# Substitutions in a minibinder against RsbW

The target is the serine/threonine-protein kinase RsbW from Paracoccus.

Target sequence: MSRTEFTIRATLEEVDGLSRSLADLARPCLPAEKLVGLEIAVAEALNNVVLHGYKGREGTISAALVIRDAAVTVEIRDRGQRVPEGALAAARSLDDLDPLVESGRGLGLIAGLSDRLDYDSGPDGNRLTLEFDRQDAAA

Starting binder sequence: GLTEPERRAALRKELGDVAFLIRQTIRKIGLVVGVINDSAAELERLRRNGSMRAERRKRQLRRRIAQRSRAHTTLMETLADLKVRYAELEAALA

The predicted pose of the binder on its target:
Amino acid sequence: MSRTEFTIRATLEEVDGLSRSLADLARPCLPAEKLVGLEIAVAEALNNVVLHGYKGREGTISAALVIRDAAVTVEIRDRGQRVPEGALAAARSLDDLDPLVESGRGLGLIAGLSDRLDYDSGPDGNRLTLEFDRQDAAA
Amino acid sequence: GLTEPERRAALRKELGDVAFLIRQTIRKIGLVVGVINDSAAELERLRRNGSMRAERRKRQLRRRIAQRSRAHTTLMETLADLKVRYAELEAALA
């Protein structure tokens, strides 16, 4: 098991760089299609923190890439406004809500591109956990 | 409310953000299309293979194509909306 951590300012430029760095670190561990899913899902999640969590205010985002035998996990932490419960519930269902609804669409895309999604919010901030199975890494 | 200079500064910031998101969305679309195409090519290579292993792989590939096609649709709709918003912001700042 390995764990690599990053801390960045909550800007679109910084989150774009972070999503690429996480994908680069995960590349040896995931099949190409999982890696594409990770890159897109993480980028969407980080964009949401900047645009909806902090809403243009200054803030910090911490991320961790955890590599285990069976899975790669990305943890994203922030202290911005939490994801509304309605948007989280919508993302966990297979409903056909308008994909243009920002809070609903972002999480639906993220959930569809990862194998597991967990979200926790409390006094110490928000944590999103995305997990990607390594099953297709075998040649 | 906002003063006129503050309003215009907010619009310019949003225009920059939307432009950045457009570029990101185009890149994401390219990545998703690549996965769909690679999966379709593998599915074609297995077309005449009837073994149990090949049938399981074909089902996996079809599910992947379906899932990534839904993501592609979402990204295309996002791109269309971003382009509309970009044009609105340009007009407001003209």
């Amino acid at each position: 098991m390995s764990r690599t951590e990053f801390t960045i300012r909550a800007t679109l430029e910084e989150v774009d760089g972070l999503s690429r760095s996480l994908a680069d670190l995960a590349r040896p561990c995931l099949p190409a299609e999982k890696l594409v899913g990770l890159e897109i899902a993480v980028a969407e999640a980080l964009n949401n923190v900047v645009l909806h969590g902090y809403k243009g205010r200054e803030g910090t985002i911490s991320a961790a890439l955890v590599i285990r035998d069976a899975a790669v996990t990305v943890e994203i932490r922030d202290r911005g406004q939490r994801v509304p419960e309605g948007a989280l519930a919508a993302a966990r269902s297979l409903d056909d809500l308008d994909p243009l609804v920002e809070s609903g669409r972002g999480l639906g895309l993220i959930a569809g591109l990862s194998d597991r999604l967990d979200y926790d919010s409390g006094p110490d901030g928000n944590r999103l956990t995305l997990e990607f199975d390594r099953q297709d890494a075998a040649a | 409310g906002l003063t006129e200079p503050e309003r215009r500064a907010a619009l310019r910031k949003e225009l920059g953000d939307v432009a950045f998101l457009i570029r990101q969305t185009i890149r994401k679309i390219g990545l998703v299309v690549g996965v769909i195409n690679d999966s379709a090519a593998e599915l074609e290579r297995l077309r005449r293979n009837g073994s149990m292993r090949a049938e399981r792989r074909k089902r996996q590939l079809r599910r992947r194509i379906a899932q990534r096609s839904r993501a592609h649709t979402t990204l295309m709709e996002t791109l269309a909306d971003l382009k509309v918003r970009y044009a609105e912001l340009e007009a407001a700042l003209a």

All structures and binding effects described here come from computation, and none has been measured.

## Trial 1: F20E

In the prediction, F20E seems to diminish affinity sharply relative to the starting design, which remains the baseline. F20, on the binder's first helix, lies against target L12, E13 and D16. The variant has no reliable placement on the target. Glutamate probably covers the leucine poorly and brings negative charge toward two acidic side chains.

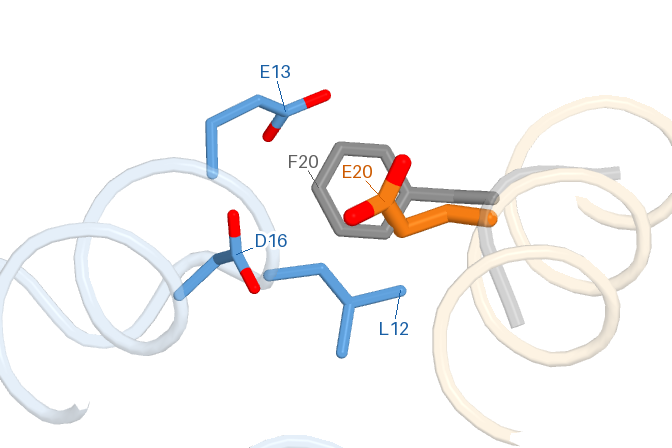
F20E laid onto the earlier pose, with the old side chain gray, the new one orange and target L12, E13 and D16 blue. These views use one predicted model apiece and draw its polar contacts as dashes; the description keeps to bonds found in a majority of the models.

## Trial 2: R64I

Computationally, the binder carrying R64I binds far more favorably than the baseline. On the second helix, R64 rests against target E33 and forms salt bridges with target E33 and D136. Isoleucine keeps only the packing, and binder R27 also loses its salt bridge to target D16. These losses do not explain the gain, although isoleucine may be cheaper to immobilize and shield from water. R64I is carried forward.

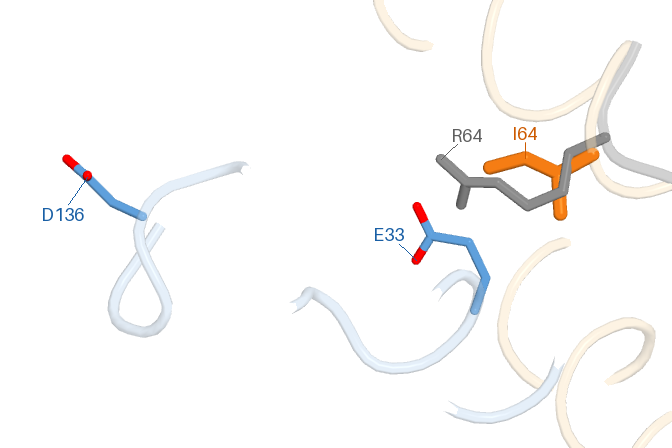
R64I with target E33 and D136.

## Trial 3: K28H, L43A, T78S

Summary for K28H, L43A and T78S: a large predicted setback. Binder K28, on the first helix, lies along target I40 and pairs with target E44, while binder L43 and T78 have no consistent partners. The variant's binding geometry is uncertain. A shorter, mostly neutral histidine could forfeit the salt bridge, but the other substitutions might also disturb the binder's fold.

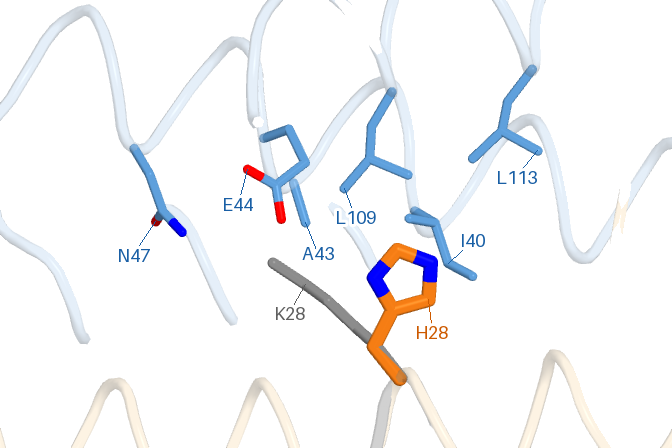
K28H laid onto the earlier pose, near target I40, A43, E44 and N47.

## Trial 4: D17H, Q67Y, T74A

Predicted affinity after D17H, Q67Y and T74A stands far below that of the baseline. Binder D17 touches target L12 from the first helix. On the second, Q67 hydrogen-bonds to the backbone of target G112, and T74 meets target L109. With all of these sites altered, no dependable complex emerges, and the loss cannot be assigned to one substitution.

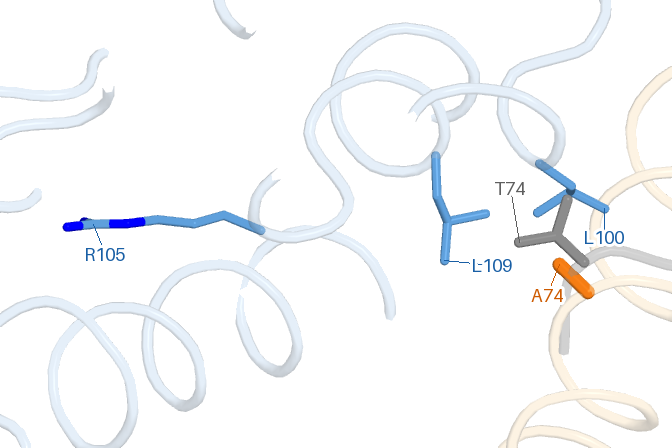
T74A with target L100, R105 and L109.

## Trial 5: D17T, K28H, T78S

The D17T, K28H and T78S variant is predicted to leave this binder much less able to bind the target. It cannot be placed with confidence, so the fate of the contacts with target L12, I40 and E44 is unknown. K28H and T78S recur from trial 3, which casts suspicion on that pair without separating them.

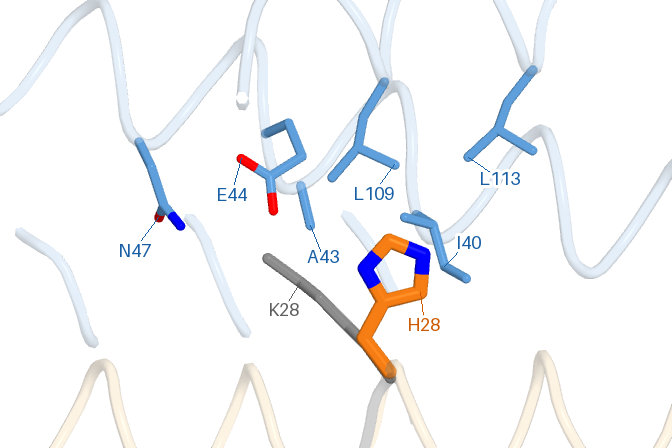
K28H overlaid on the earlier pose, beside target I40, A43, E44 and N47.

## Trial 6: R27Y

Against the target, R27Y makes for a far worse binder in the model. On the first helix, R27 forms a salt bridge with target E39 and lies against target R20 despite their shared charge. Tyrosine finds no lasting partner, the binder shifts, and its T74 leaves target L109. Removing the repulsion is apparently not enough, perhaps because this position benefits from a charged partner.

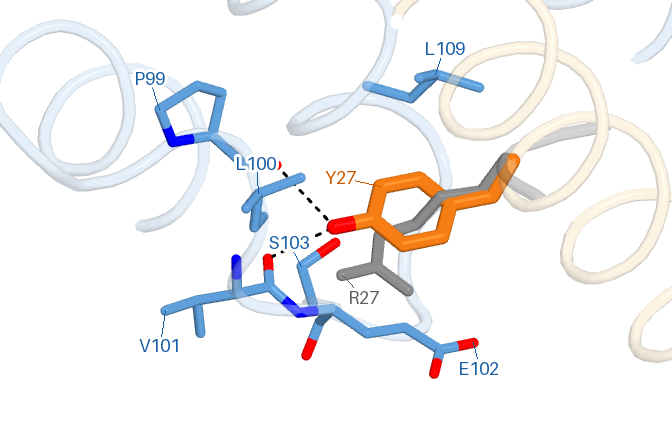
R27Y with the old binder laid onto the new pose, near target P99 through S103 and L109.

## Trial 7: R23K

R23K seems to leave predicted affinity intact. Neither arginine nor lysine at this first-helix position engages the target consistently, and the positive charge is conserved, which plausibly accounts for the tolerance. The baseline keeps R23.

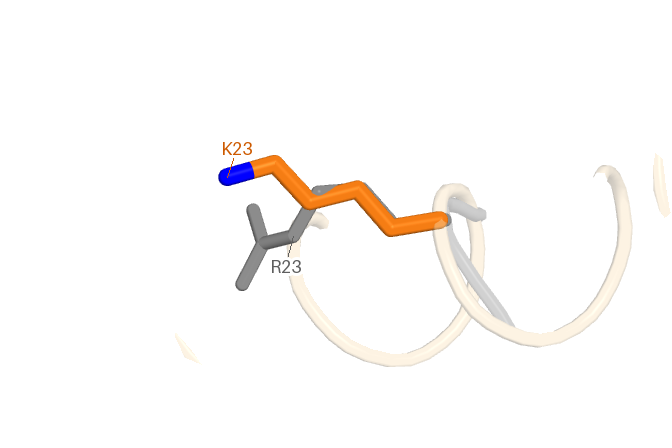
R23K, with no target residue close enough to draw.

## Trial 8: Q24M

Computationally, the binder carrying Q24M binds less favorably than the baseline. Q24, on the first helix, hydrogen-bonds to target D16 and N47, whereas methionine only leans on that aspartate. The two side chains have similar reach, so the likely cost is the missing amide, which can both donate and accept hydrogen bonds in this polar patch.

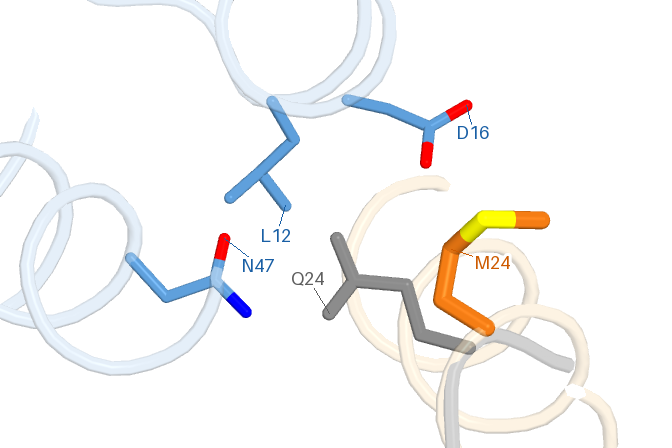
Q24M with target L12, D16 and N47.

## Trial 9: L31Y

Summary for L31Y: a large setback in computed binding. Binder L31, on the first helix, grazes target V36 and E39. Tyrosine does the same and also brushes target I40. Meanwhile, binder R27 switches its salt bridge from target E39 to D16. The larger ring may unsettle its neighbors, but these modest changes hardly explain so large a loss.

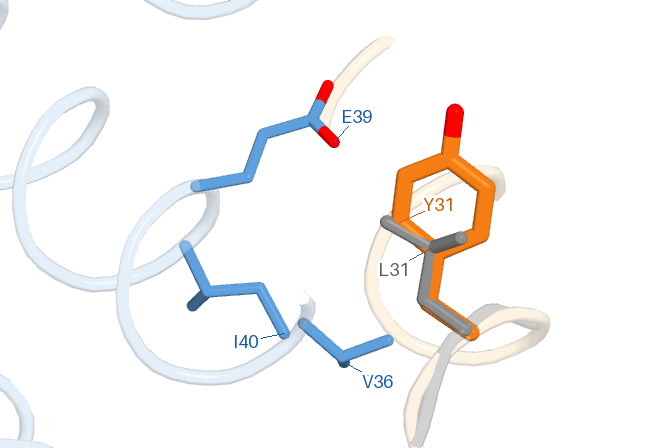
L31Y with target V36, E39 and I40.

## Trial 10: Q60K, I64A, L75Y

Modelled affinity after Q60K, I64A and L75Y stands far below that of the baseline. Along the second helix, Q60 skims target Q135, I64 sits against target E33, and L75 meets target L109. The variant yields no trustworthy pose. Alanine may remove useful packing and tyrosine may fit poorly against the target leucine, but neither effect is isolated.

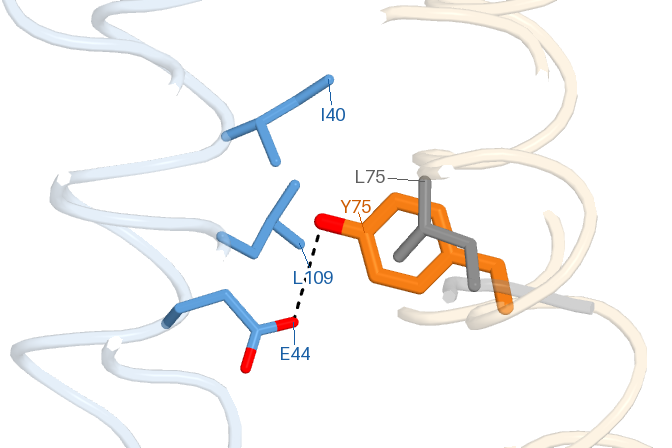
L75Y with target I40, E44 and L109.

## Trial 11: F20G, L31Q, V35L

The F20G, L31Q and V35L variant is expected to leave this binder far less able to bind the target. All three sit on the first helix, where F20 covers target L12, E13 and D16, L31 grazes target V36 and E39, and V35 contacts target E33 and V36. The new arrangement is unresolved. Glycine removes the ring and tends to destabilize helices, making it a plausible contributor in light of trial 1.

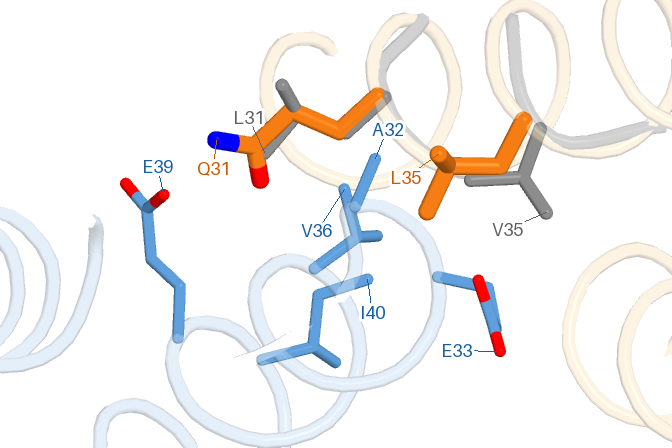
L31Q and V35L laid onto the earlier pose, near target E33, V36, E39 and I40.

## Trial 12: E77A

Against the target, E77A makes for an essentially unchanged binder in the prediction. E77, on the second helix, has no regular partner, while alanine settles against target R105. The added contact brings no evident benefit, and the baseline keeps E77.

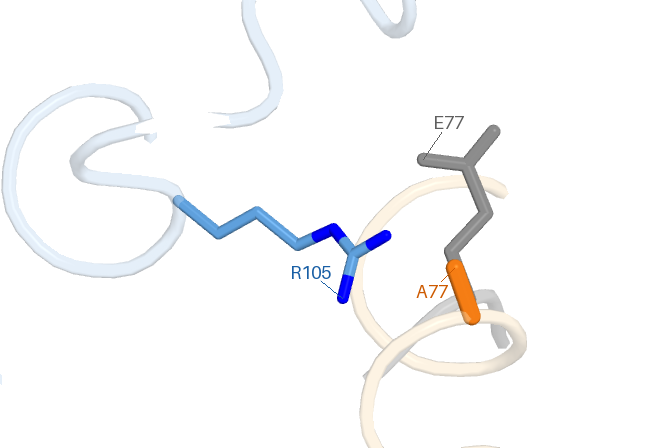
E77A with target R105.

## Trial 13: R27K, L31K, I64Y

Together, R27K, L31K and I64Y seem to diminish computed affinity greatly. In the baseline, R27 pairs with target E39, L31 lies near target V36, and I64 contacts target E33. No convincing placement appears for the variant. Binder position 27 stays positive, so the new charge beside a target valine or the bulk of tyrosine may matter more, though the trial cannot distinguish them.

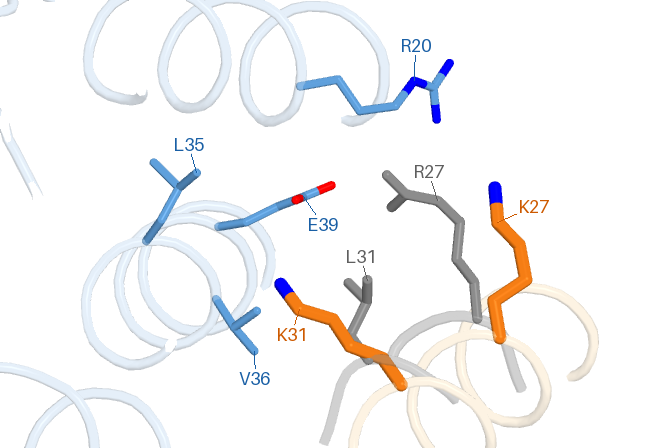
R27K and L31K laid onto the earlier pose, near target R20, L35, V36 and E39.

## Trial 14: R27E, K28W, Q67R

Computationally, the binder carrying R27E, K28W and Q67R binds more favorably than the baseline. Binder E27 forms a salt bridge with target R20, replacing a like-charge encounter, although target E39 now presents the like charge. Binder W28 gives up lysine's salt bridge but spreads across target I40, A43 and E44, a surface offering nonpolar atoms to a broad ring. Binder R67 keeps the hydrogen bond to the backbone of target G112, adds one to the backbone of target S114, and pairs with target D115.

Elsewhere, binder L21 leaves target L12, and binder Q24 loses its hydrogen bond to target D16. The gains presumably outweigh these losses, but no single substitution can take the credit. All three join R64I in the baseline.

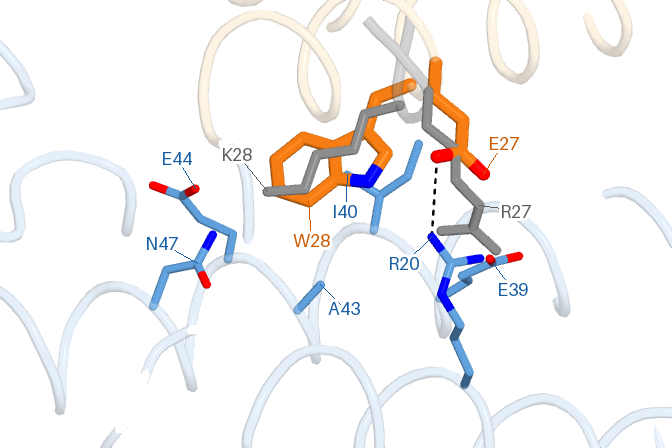
K28W and R27E with target R20, E39, I40, A43 and E44.

## Trial 15: Q24N, W28H, R67Y

Summary for Q24N, W28H and R67Y: a large predicted setback. The variant has no well-defined bound position, so any explanation rests on the old contacts. Asparagine may fall short of target N47, histidine offers less surface to target I40, A43 and E44, and tyrosine cannot form a salt bridge with target D115.

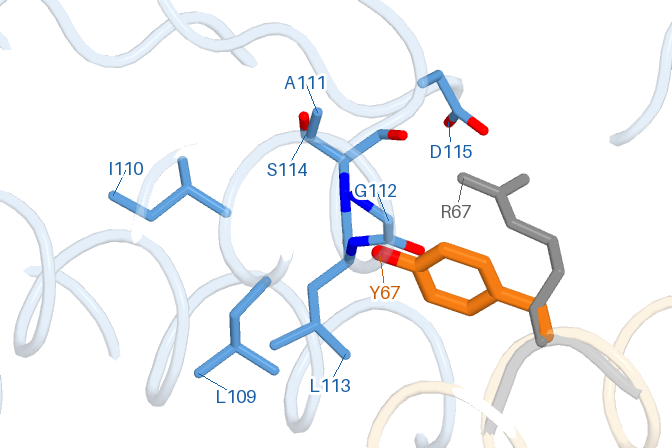
R67Y laid onto the earlier pose, beside target L109 through D115.

## Trial 16: W28N, R63N, A71V

Predicted affinity after W28N, R63N and A71V stands far below that of the baseline. Binder N28 retains target I40 but loses target A43 and E44. On the second helix, N63 drops a glancing contact with target D136, while V71 sits more firmly than alanine against target L109 and L113. Binder E27 also parts from target R20 and E39, and binder Q60 stops packing against target D136. Losing the tryptophan's coverage and the neighboring salt bridge may outweigh anything valine adds.

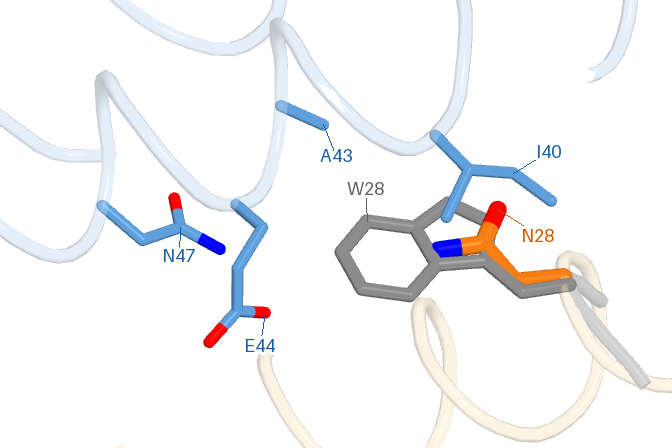
W28N with target I40, A43, E44 and N47.

## Trial 17: R68S, A71F, D81W

The R68S, A71F and D81W variant is predicted to leave this binder less able to bind the target. On the second helix, R68 holds target E33 through a salt bridge and a backbone hydrogen bond, and lies against target L113. Serine keeps none of this. Binder F71 presses on target L113, while binder position 81 remains unengaged.

The binder shifts, bringing its R23, Q24 and E27 toward target D16 for a salt bridge, a hydrogen bond and a like-charge encounter, respectively. Its Q60 and L75 lose their packing against target D136 and L109. Either the missing arginine or the added bulk could drive this rearrangement, and the baseline stands.

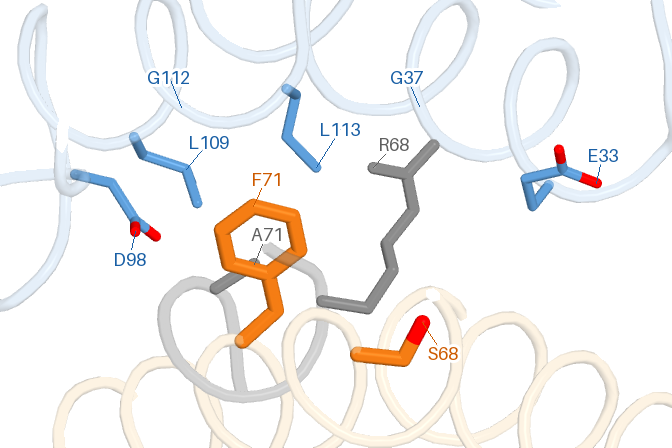
A71F and R68S with target E33, L109, G112 and L113.

## The resulting design

The best design overall is that of trial 14, carrying R27E, K28W, R64I and Q67R. It is predicted to bind far better than the starting design, and its interface is modelled with confidence.

Final sequence: GLTEPERRAALRKELGDVAFLIRQTIEWIGLVVGVINDSAAELERLRRNGSMRAERRKRQLRRIIARRSRAHTTLMETLADLKVRYAELEAALA

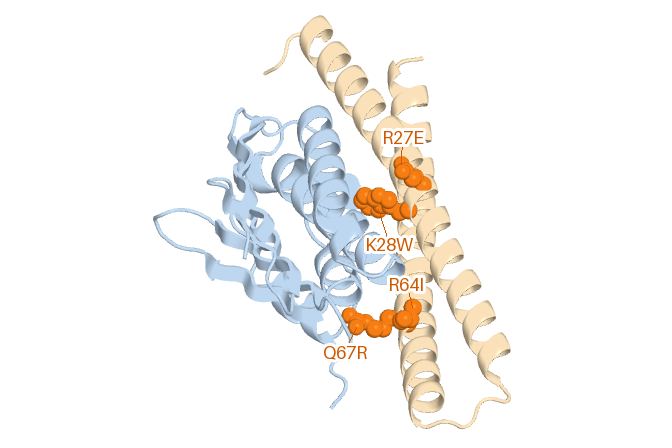
The whole final complex, with the target pale blue, the binder pale orange and the side chains that differ from the start as orange spheres.

## What RsbW wants from a binder

On the first helix, the predictions favor nonpolar packing interspersed with matched polar groups. Binder F20 supplies a ring over target L12 and D16, and Q24 supplies an amide for target N47. An acidic residue at binder position 27 pairs with target R20, beside a broad aromatic at 28 covering target I40, A43 and E44. The binder's aliphatic L31 and V35 meet target V36.

On the second helix, they favor isoleucine over arginine at 64, against target E33, the only gain traced to a single substitution. Arginine at 67 reaches target D115 and the nearby backbone, although its benefit is seen only together with binder E27 and W28. Arginine at 68 spans target E33 and L113. Binder Q60 engages target D136, while binder T74 and L75 cover target L109.

The predictions disfavor glutamate at binder position 20, methionine at 24, and tyrosine at 27 or 31. Histidine or asparagine at 28 and tyrosine at 67 also accompany large losses, but only in combinations. Binder positions 23 and 77 tolerate the substitutions tried without any predicted gain.